User: Here are the two sequences under discussion.
Target, molybdopterin synthase sulfur carrier subunit: MTTVRYFAAAEEAAGVASETRSETTLDALRDALVADHAGLGAILPRCAVLVDGARHDDDLPLTGSETIDILPPFAGG
Starting antibody Fv, heavy chain then light chain: VH: EVQLVESGGGLVQPGGSLRLSCATSGYKSDDYAVHWVRQAPGKGLEWVASIFNVPDYTNYNQRFKGRFTISLDKSKRTAYLQMNSLRAEDTAVYYCASQDDWILAYWGQGTLVTVSS VL: DIQMTQSPSSLSASVGDRVTITCRASQSVYYGGLNDLHWYQQKPGKAPKVLISYASGLQSGVPSRFSGSGSGTDFTLTISSLQPEDFATYYCQHLHNFISTFGQGTKVEIK

Predicted structure:
């Protein structure tokens, strides 16, 4: 199971700090997150998406051992 | 209000090392990003590096690959730029800045680094 | 990595002139419905200050004579009637996923 972690505004939009996912590609994961979390559709295209600490703007296969970090564009103040 | 204060600049010989500090305050969240941006005398702005403090995500301008390291001490709310193998062309004012949205909204006043024999 | 090219590198103008500065990105900066392209003003001895966000968004407290336009790769900063306080250096800047690039700057000087 892939672990997804949400930070700052992404956490607020998702309504949870983390969850586990079973999608086998990053694009399938992105689509499923938007489908399951009504608030993410507006912000996820603007978030940085990290896979095991590495930024990915494109698709890639997922093995189920990855950690996905959703970093929104602002840190707040 | 968000404030950033750089320190640690000074005169250093070529090949030397220097660590810059960026003390931050006024954040309401523990999730923030700090950037280093430099400006050589009479020249333009050049982005150096960034760090997002959770999950400790770092990014570098490839021009400085292997010579500069950004880090963050969360307990002190202080970011650092470790600069090694310094060259004369690294002479610049070094600013730290932080984001609001995808904008570098908050800037320090800069610290001068001079690399000279 | 994205490169940002500004034109001109410098210009001389009189108070009241219309000034146009351009910025070209080496690839599109349009992401998730917005252009991640911003304009900064820098006066000598001071840190940069944001003028325009997301190509066209005027920042609070910035005079309405400043405007931004463009999308994708080609962007313009316009000062409709140059004032004495506008003599400064202007930068376009891209910031996406915590990685940034600045244009080389445009120095606006009094004629």
């Amino acid at each position: 199971m892939t672990t997804v972690r949400y930070f700052a505004a992404a956490e607020e939009a998702a309504g949870v700090a983390s969850e586990t996912r079973s999608e086998t590609t990053l694009d399938a994961l992105r689509d499923a997150l938007v489908a399951d979390h009504a608030g993410l559709g507006a912000i996820l295209p603007r978030c940085a998406v990290l896979v095991d600490g590495a930024r990915h703007d494109d698709d890639l296969p997922l093995t189920g051992s990855e950690t996905i970090d959703i970093l929104p564009p602002f840190a707040g103040g | 209000e968000v404030q950033l204060v750089e320190s640690g600049g000074g005169l250093v010989q070529p090949g030397g090392s220097l660590r810059l500090s960026c003390a931050t305050s006024g954040y309401k969240s523990d999730d923030y990003a700090v950037h280093w941006v430099r400006q050589a005398p009479g020249k333009g702005l050049e982005w150096v590096a960034s760090i997002f403090n959770v999950p400790d995500y770092t990014n570098y301008n490839q021009r400085f690959k292997g010579r500069f390291t950004i880090s963050l001490d969360k307990s002190k709310r202080t970011a650092y730029l470790q600069m090694n193998s310094l060259r004369a062309e690294d002479t610049a004012v070094y600013y730290c800045a932080s984001q609001d949205d995808w904008i570098l909204a908050y800037w320090g006043q800069g610290t001068l680094v001079t690399v000279s024999s | 990595d994205i490169q940002m090219t500004q034109s001109p590198s410098s210009l001389s103008a009189s108070v009241g002139d219309r000034v146009t500065i351009t910025c070209r990105a080496s690839q599109s900066v349009y992401y998730g419905g917005l252009n991640d392209l911003h304009w900064y003003q820098q006066k000598p001895g001071k840190a940069p200050k944001v003028l325009i966000s997301y190509a066209s968004g005027l920042q609070s407290g910035v005079p309405s004579r400043f405007s931004g336009s463009g999308s994708g790769t080609d962007f313009t900063l316009t000062i409709s009637s140059l004032q004495p306080e506008d003599f400064a250096t202007y930068y376009c800047q891209h910031l996406h996923n915590f990685i940034s690039t600045f244009g080389q700057g445009t120095k606006v000087e009094i004629k």
Where on the target does this antibody sit?

Model: It covers a greasy strand patch (target Phe7, Ala48, Leu50, Leu71), the charged residues Arg46, Arg55 and Asp57 beside it, and the flexible tail running through Pro73 to Gly77. The heavy chain (H:) takes the tail and most of the patch, while the light chain (L:) covers Arg46, Ala48, Arg55 and Asp57. Numbering is sequential along each chain, not an antibody scheme. All structures here are modelled, and every effect on binding is read from a computed interface score, not from an experiment. Each step edits the incumbent, meaning the best design so far.

User: Step 1 is H:D31N/H:W102F, in CDR-H1 and CDR-H3. What happens?

Model: The pair is predicted to be tolerated, with no real change, so the incumbent stays. H:Asp31 hydrogen-bonds to the backbone of target Ala8 and packs against it, and Asn31 does the same. H:Trp102 packs on Arg46 and Pro73 and also hydrogen-bonds to the Arg46 backbone. Phe102 keeps the packing but loses that bond, probably because its ring has no polar group.

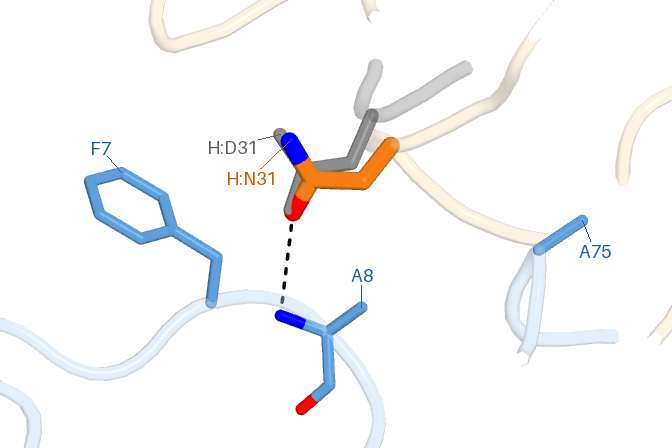
H:D31N beside target Phe7, Ala8 and Ala75, with the old side chain gray, the new one orange and the target blue. The close-ups each come from a single predicted structure, whose polar contacts are dashed; the text follows the consensus of the predictions, so the two can differ.

User: Step 2 combines H:F52S in CDR-H2, H:D101T in CDR-H3 and L:Y31V in CDR-L1. How does that compare?

Model: It is expected to be a weaker binder, and the incumbent is kept. H:Phe52 packs on target Leu71, whereas H:Asp101 only grazes Pro73 and Phe74, and L:Tyr31 only grazes Arg46. None of the three replacements is placed reliably by the model. Swapping a large greasy side chain for small, polar serine is a likely cost, but the edits came together and can't be ranked.

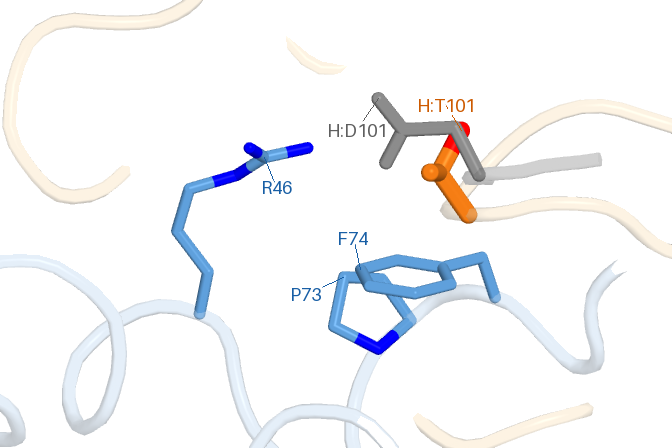
H:D101T, laid onto the earlier design's pose, near target Arg46, Pro73 and Phe74.

User: Step 3 is H:Y27S/H:Y32L/H:Q99V, two edits in CDR-H1 and one in CDR-H3. What does the model say?

Model: This variant is less likely to bind, by the model, so nothing carries forward. H:Tyr27 packs on target Gly76, H:Gln99 lightly touches Pro73 and Ala75, and H:Tyr32 has no steady contact. The new side chains have no dependable placement. Serine is probably too small to replace tyrosine's cover over the tail, though the other two edits may contribute.

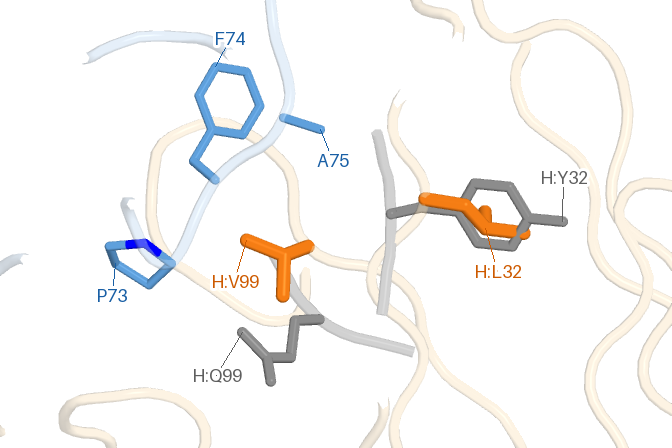
H:Y32L and H:Q99V near target Pro73, Phe74 and Ala75.

User: Step 4 is H:Y57L/L:F98W/L:I99L, touching CDR-H2 and CDR-L3. Better or worse?

Model: Worse: the triple edit is predicted to be damaging, and the incumbent stands. H:Tyr57 packs on target Leu50 and Leu71, L:Phe98 on Ala48 and Leu71, and L:Ile99 makes only faint contact with Arg55. All three replacements are greasy too, so hydrophobicity alone does not seem to be enough; size and shape may matter. With no trustworthy pose for them, the contacts can't say which edit hurts.

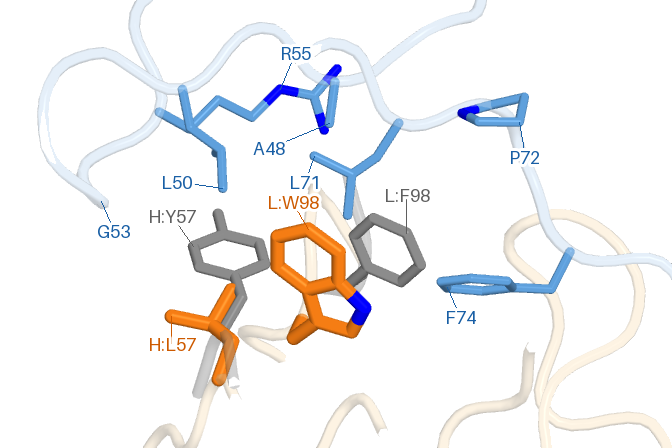
H:Y57L and L:F98W among target Ala48, Leu50, Gly53, Arg55, Leu71, Pro72 and Phe74.

User: Step 5 is a single edit, H:I103V, in CDR-H3. Does it matter?

Model: Hardly at all; it is predicted to be neutral, and the incumbent is unchanged. Neither Ile103 nor Val103 steadily touches the target, and the two side chains are similar in size and greasiness, which probably explains the small effect. Nearby, L:His96 gains packing on target Asp57 while H:Trp102 loses its packing on Arg46.

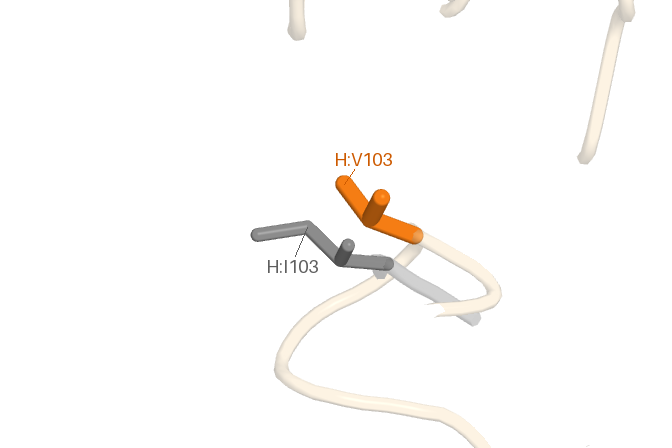
H:I103V, with no target residue close enough to be drawn.

User: Step 6 pairs H:N53S in CDR-H2 with L:G32N in CDR-L1. What is the result?

Model: The pair is expected to be a stronger binder and becomes the incumbent, with both edits carried forward. H:53 has no steady target contact before or after. L:Gly32 only brushes target Pro45 and Arg46, while Asn32 packs on Pro45 and hydrogen-bonds to its backbone. The gain plausibly comes from giving glycine's bare position a polar side chain, though H:N53S isn't tested alone.

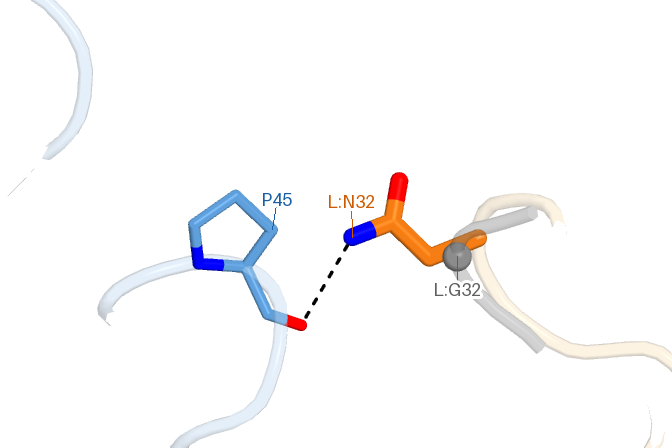
L:G32N beside target Pro45, with the old binder laid onto the new pose.

User: Step 7 changes only CDR-L3, with L:N97L. How does it do?

Model: By the model, this one is less likely to bind, and Asn97 remains. The asparagine packs on target Ala48 and Arg55 and hydrogen-bonds to Asp57. Leu97 keeps the packing but, having no polar group in its side chain, gives up the bond. H:Asn59 also loses a hydrogen bond to Arg55, and H:Tyr57 its packing on Leu71; new packing of L:Phe98 on Phe74 doesn't appear to compensate.

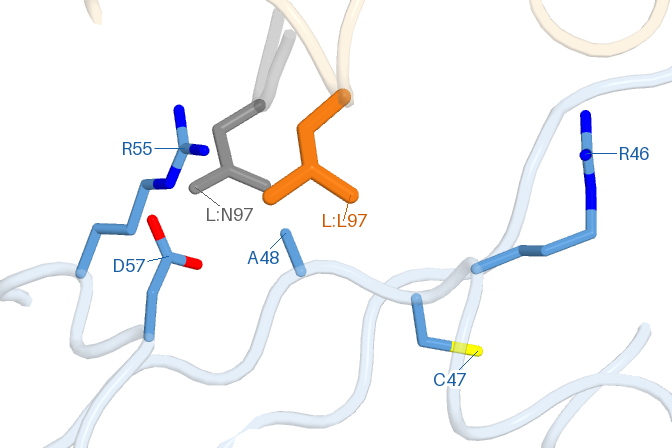
L:N97L near target Arg46, Cys47, Ala48, Arg55 and Asp57.

User: Step 8 is another single edit, H:Q99R in CDR-H3. Does the longer, charged side chain help?

Model: No, it is predicted to be damaging and is not kept. Gln99 barely contacts target Pro73 and Ala75, and Arg99 does gain a hydrogen bond to the Pro73 backbone. But the whole pose shifts: H:Asp31 loses its bond to the Ala8 backbone, H:Phe52 its packing on Leu71, and H:Tyr57 trades a bond to Arg55 for one to Asp69. The larger side chain probably wins its own contact at its neighbours' expense.

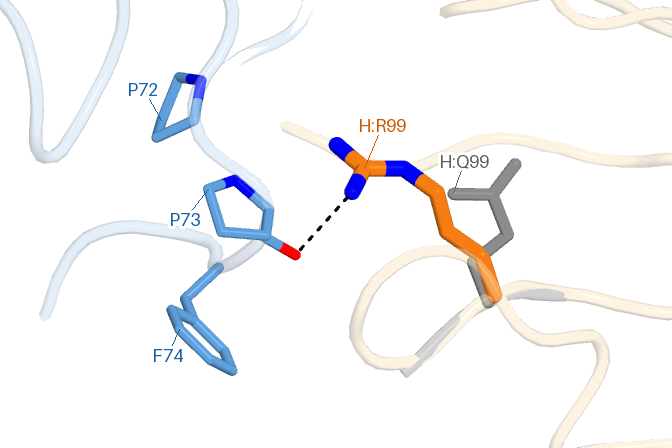
H:Q99R near target Pro72, Pro73 and Phe74, with the old binder laid onto the new pose.

User: Step 9 is H:F52G/L:Y54S/L:F98M, spread over CDR-H2, CDR-L2 and CDR-L3. What now?

Model: A much weaker binder is expected, so the incumbent stays. H:Phe52 now packs on target Phe7 and Leu71, L:Tyr54 hydrogen-bonds to Arg46, and L:Phe98 packs on Ala48 and Leu71. None of the substitutes has a reliable pose. Losing two aromatic rings from the greasy patch probably costs a lot, but the shares can't be separated.

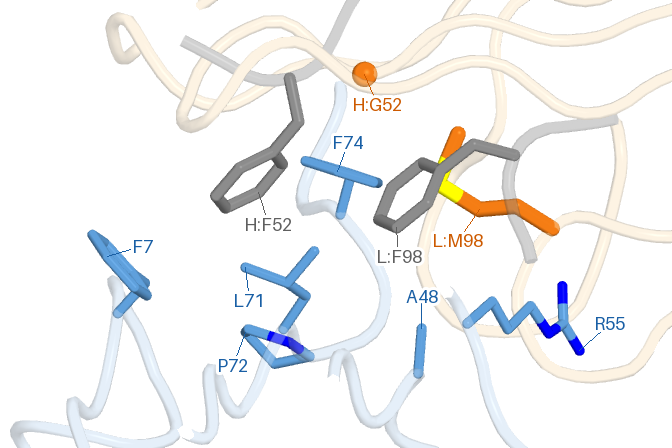
H:F52G and L:F98M around target Phe7, Ala48, Arg55, Leu71, Pro72 and Phe74.

User: Step 10 is H:K28R/H:D101N, in CDR-H1 and CDR-H3. Both look conservative. Are they?

Model: Not to the model, which predicts the pair to be highly damaging; neither edit is kept. H:Lys28 packs on target Gly77 at the tail, and H:Asp101 forms a salt bridge with Arg46. Asparagine is close to aspartate in size but uncharged, so it can't make that salt bridge, a likely part of the loss. Neither new side chain is placed with confidence, and the share due to H:K28R is unknown.

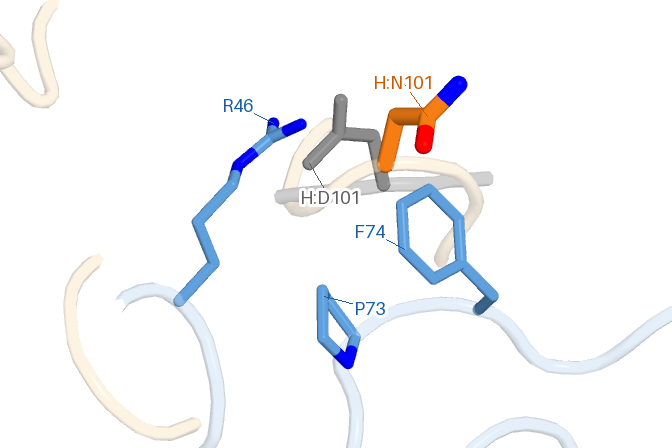
H:D101N, laid onto the earlier design's pose, near target Arg46, Pro73 and Phe74.

User: Step 11 is H:F52V alone, in CDR-H2. Does this trimmed side chain work?

Model: Yes, it is predicted to be advantageous, and Val52 joins the incumbent. Phe52 packs on target Phe7 and Leu71; Val52 packs on Phe74 instead. L:Phe98 also reaches Phe74, and the H:Lys28 backbone bonds with that of Gly76, while H:Asp31 loses its bond to Ala8 and H:Tyr57 its packing on Leu71. Perhaps a smaller but still greasy side chain lets the neighbours settle better around the tail.

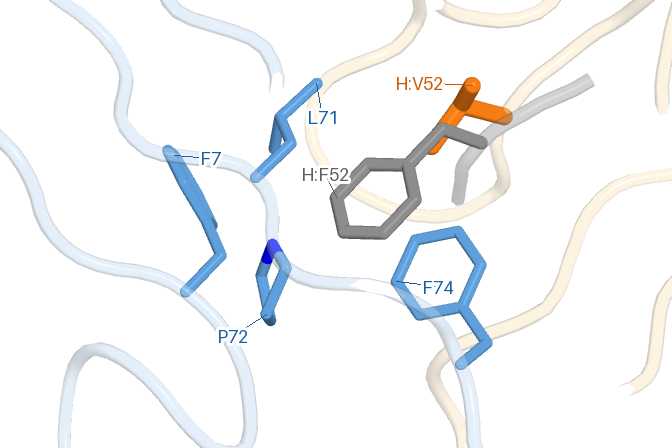
H:F52V near target Phe7, Leu71, Pro72 and Phe74.

User: Step 12 puts H:D31N together with L:L34Y in CDR-L1. What is the verdict?

Model: The model rates the pair more likely to bind, and both edits are carried forward. Asn31 packs on target Ala8 and Phe74 just as Asp31 does, and Tyr34 packs on Arg46 just as Leu34 does. The contacts therefore don't explain the gain. Tyrosine's aromatic ring may suit the positive arginine better, but neither edit is isolated.

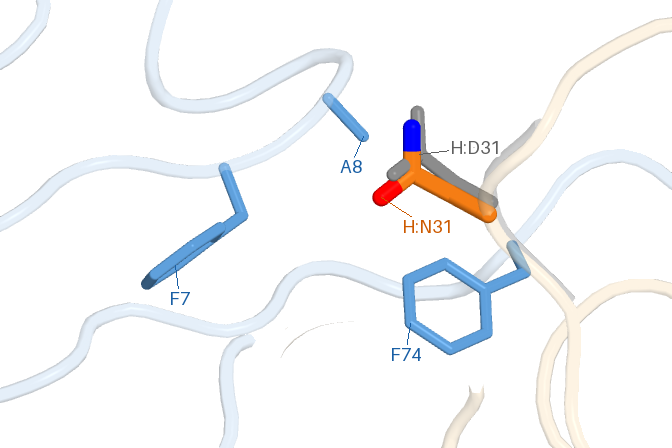
H:D31N beside target Phe7, Ala8 and Phe74.

User: Step 13 is H:D101S/H:Y106F, both in CDR-H3. How does it fare?

Model: Binding is expected to be far weaker, and the incumbent holds. H:Asp101 has a salt bridge with target Arg46 and a backbone-to-backbone bond with Phe74; Ser101 keeps only the latter. H:106 packs on Gly76 as either tyrosine or phenylalanine. The lost charge pairing is the likelier cause, although removing tyrosine's hydroxyl could also count.

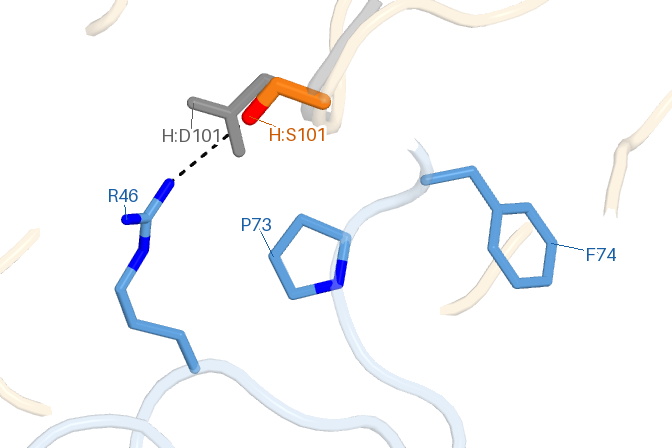
H:D101S near target Arg46, Pro73 and Phe74.

User: Step 14 is H:V52L/L:N32G/L:N97D, in CDR-H2, CDR-L1 and CDR-L3. Any good?

Model: It is predicted to be damaging, so all three residues stay as they were. Leu52 keeps packing on target Phe74 and adds Leu71, yet Gly32 gives up Asn32's bond and packing at Pro45. Asp97 still packs on Ala48 and Arg55 but loses Asn97's hydrogen bond to Asp57, probably because two negative charges repel. H:Tyr57 gains bonds to Arg5 and Asp69, evidently not enough to offset the losses.

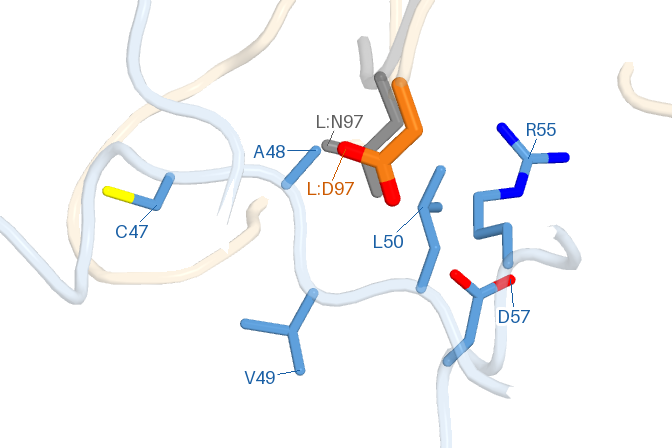
L:N97D near target Cys47, Ala48, Val49, Leu50, Arg55 and Asp57.

User: Step 15 is H:P55V/L:Y31D/L:N97L, in CDR-H2, CDR-L1 and CDR-L3. What does the model predict?

Model: A stronger binder is expected, and all three edits enter the incumbent. Val55 packs on target Phe7 and Leu71 as Pro55 does. Tyr31 barely meets Asp57, while Asp31 forms a salt bridge with Arg46, a natural match of opposite charges, plus a backbone bond to it. L:Asp36 joins that salt bridge as H:Asp101 leaves it. Leu97 again forfeits the Asp57 bond, but here it packs on Cys47, Ala48 and Arg55 and its backbone bonds to Arg55. The credit can't be divided among the three.

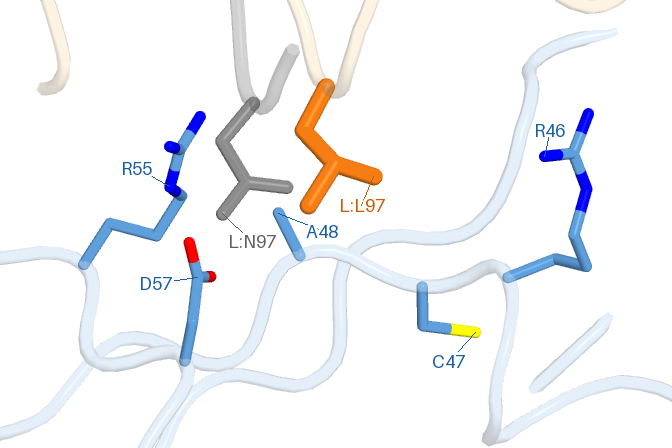
L:N97L near target Arg46, Cys47, Ala48, Arg55 and Asp57.

User: Step 16 is H:G26A/H:Y32F/L:L97G, in CDR-H1 and CDR-L3. What is the outcome?

Model: By the model it is much less likely to bind, and the incumbent is retained. H:Gly26 and H:Tyr32 have only faint contacts, with target Gly77 and Phe74; Ala26 loses its touch and Phe32 keeps its own. Gly97 drops Leu97's packing on Cys47 and Ala48 and the backbone bond to Arg55. Having no side chain there is a probable cause, though not an isolated one. L:His96 picks up Arg55, without rescuing the design.

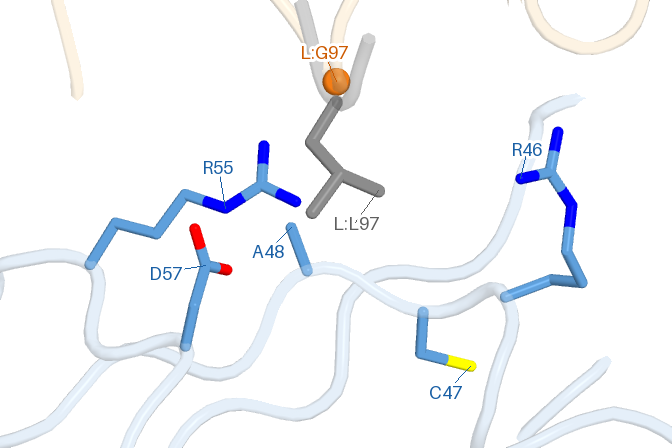
L:L97G near target Arg46, Cys47, Ala48, Arg55 and Asp57.

User: So which design finishes best, and how far has it come?

Model: The incumbent from step 15, predicted to bind far better than the start. It carries H:D31N/H:F52V/H:N53S/H:P55V and L:Y31D/L:G32N/L:L34Y/L:N97L.
Final antibody Fv, heavy chain then light chain: VH: EVQLVESGGGLVQPGGSLRLSCATSGYKSDNYAVHWVRQAPGKGLEWVASIVSVVDYTNYNQRFKGRFTISLDKSKRTAYLQMNSLRAEDTAVYYCASQDDWILAYWGQGTLVTVSS VL: DIQMTQSPSSLSASVGDRVTITCRASQSVYDNGYNDLHWYQQKPGKAPKVLISYASGLQSGVPSRFSGSGSGTDFTLTISSLQPEDFATYYCQHLHLFISTFGQGTKVEIK

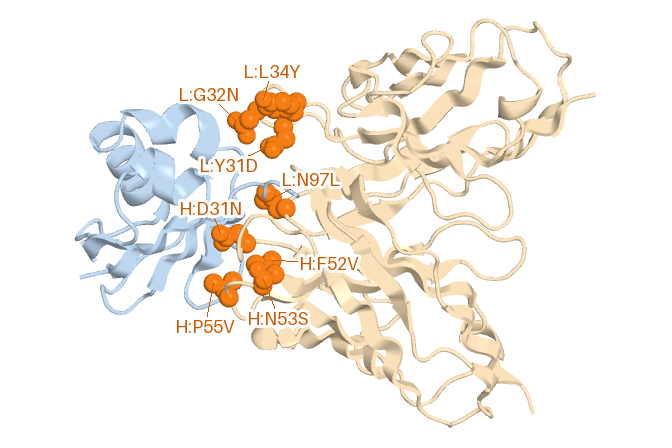
The whole final complex, target pale blue and binder pale orange, with side chains that differ from the start as orange spheres.

User: What does this target want from a binder?

Model: Against the greasy patch, the predictions favor compact hydrophobic side chains from CDR-H2. At H:52, valine alone improves on phenylalanine, while serine, glycine and leucine appear only in losing combinations. Val55 sits well beside it, and H:Tyr57 and L:Phe98 look worth keeping, since every set that replaces them loses.

Around target Arg46, they favor negative charge and an aromatic neighbour: L:Asp31 and L:Asp36 make salt bridges, and L:Tyr34 packs alongside. H:Asp101 also seems best left alone, as threonine, asparagine and serine all sit in losing sets, though never by themselves. L:Asn32 suits Pro45 better than glycine, as far as paired edits can show.

L:97 depends on its surroundings. Leucine hurts alone in an earlier incumbent but belongs to a winning set later, while aspartate and glycine come only with losses. At the tail, H:Lys28, H:Asp100 and H:Tyr106 hold Gly76 and Gly77, and H:Trp102 covers Pro72 and Pro73. What the predictions advise against is arginine at H:99, bare or small polar residues on the greasy patch, and giving up charge pairing with Arg46.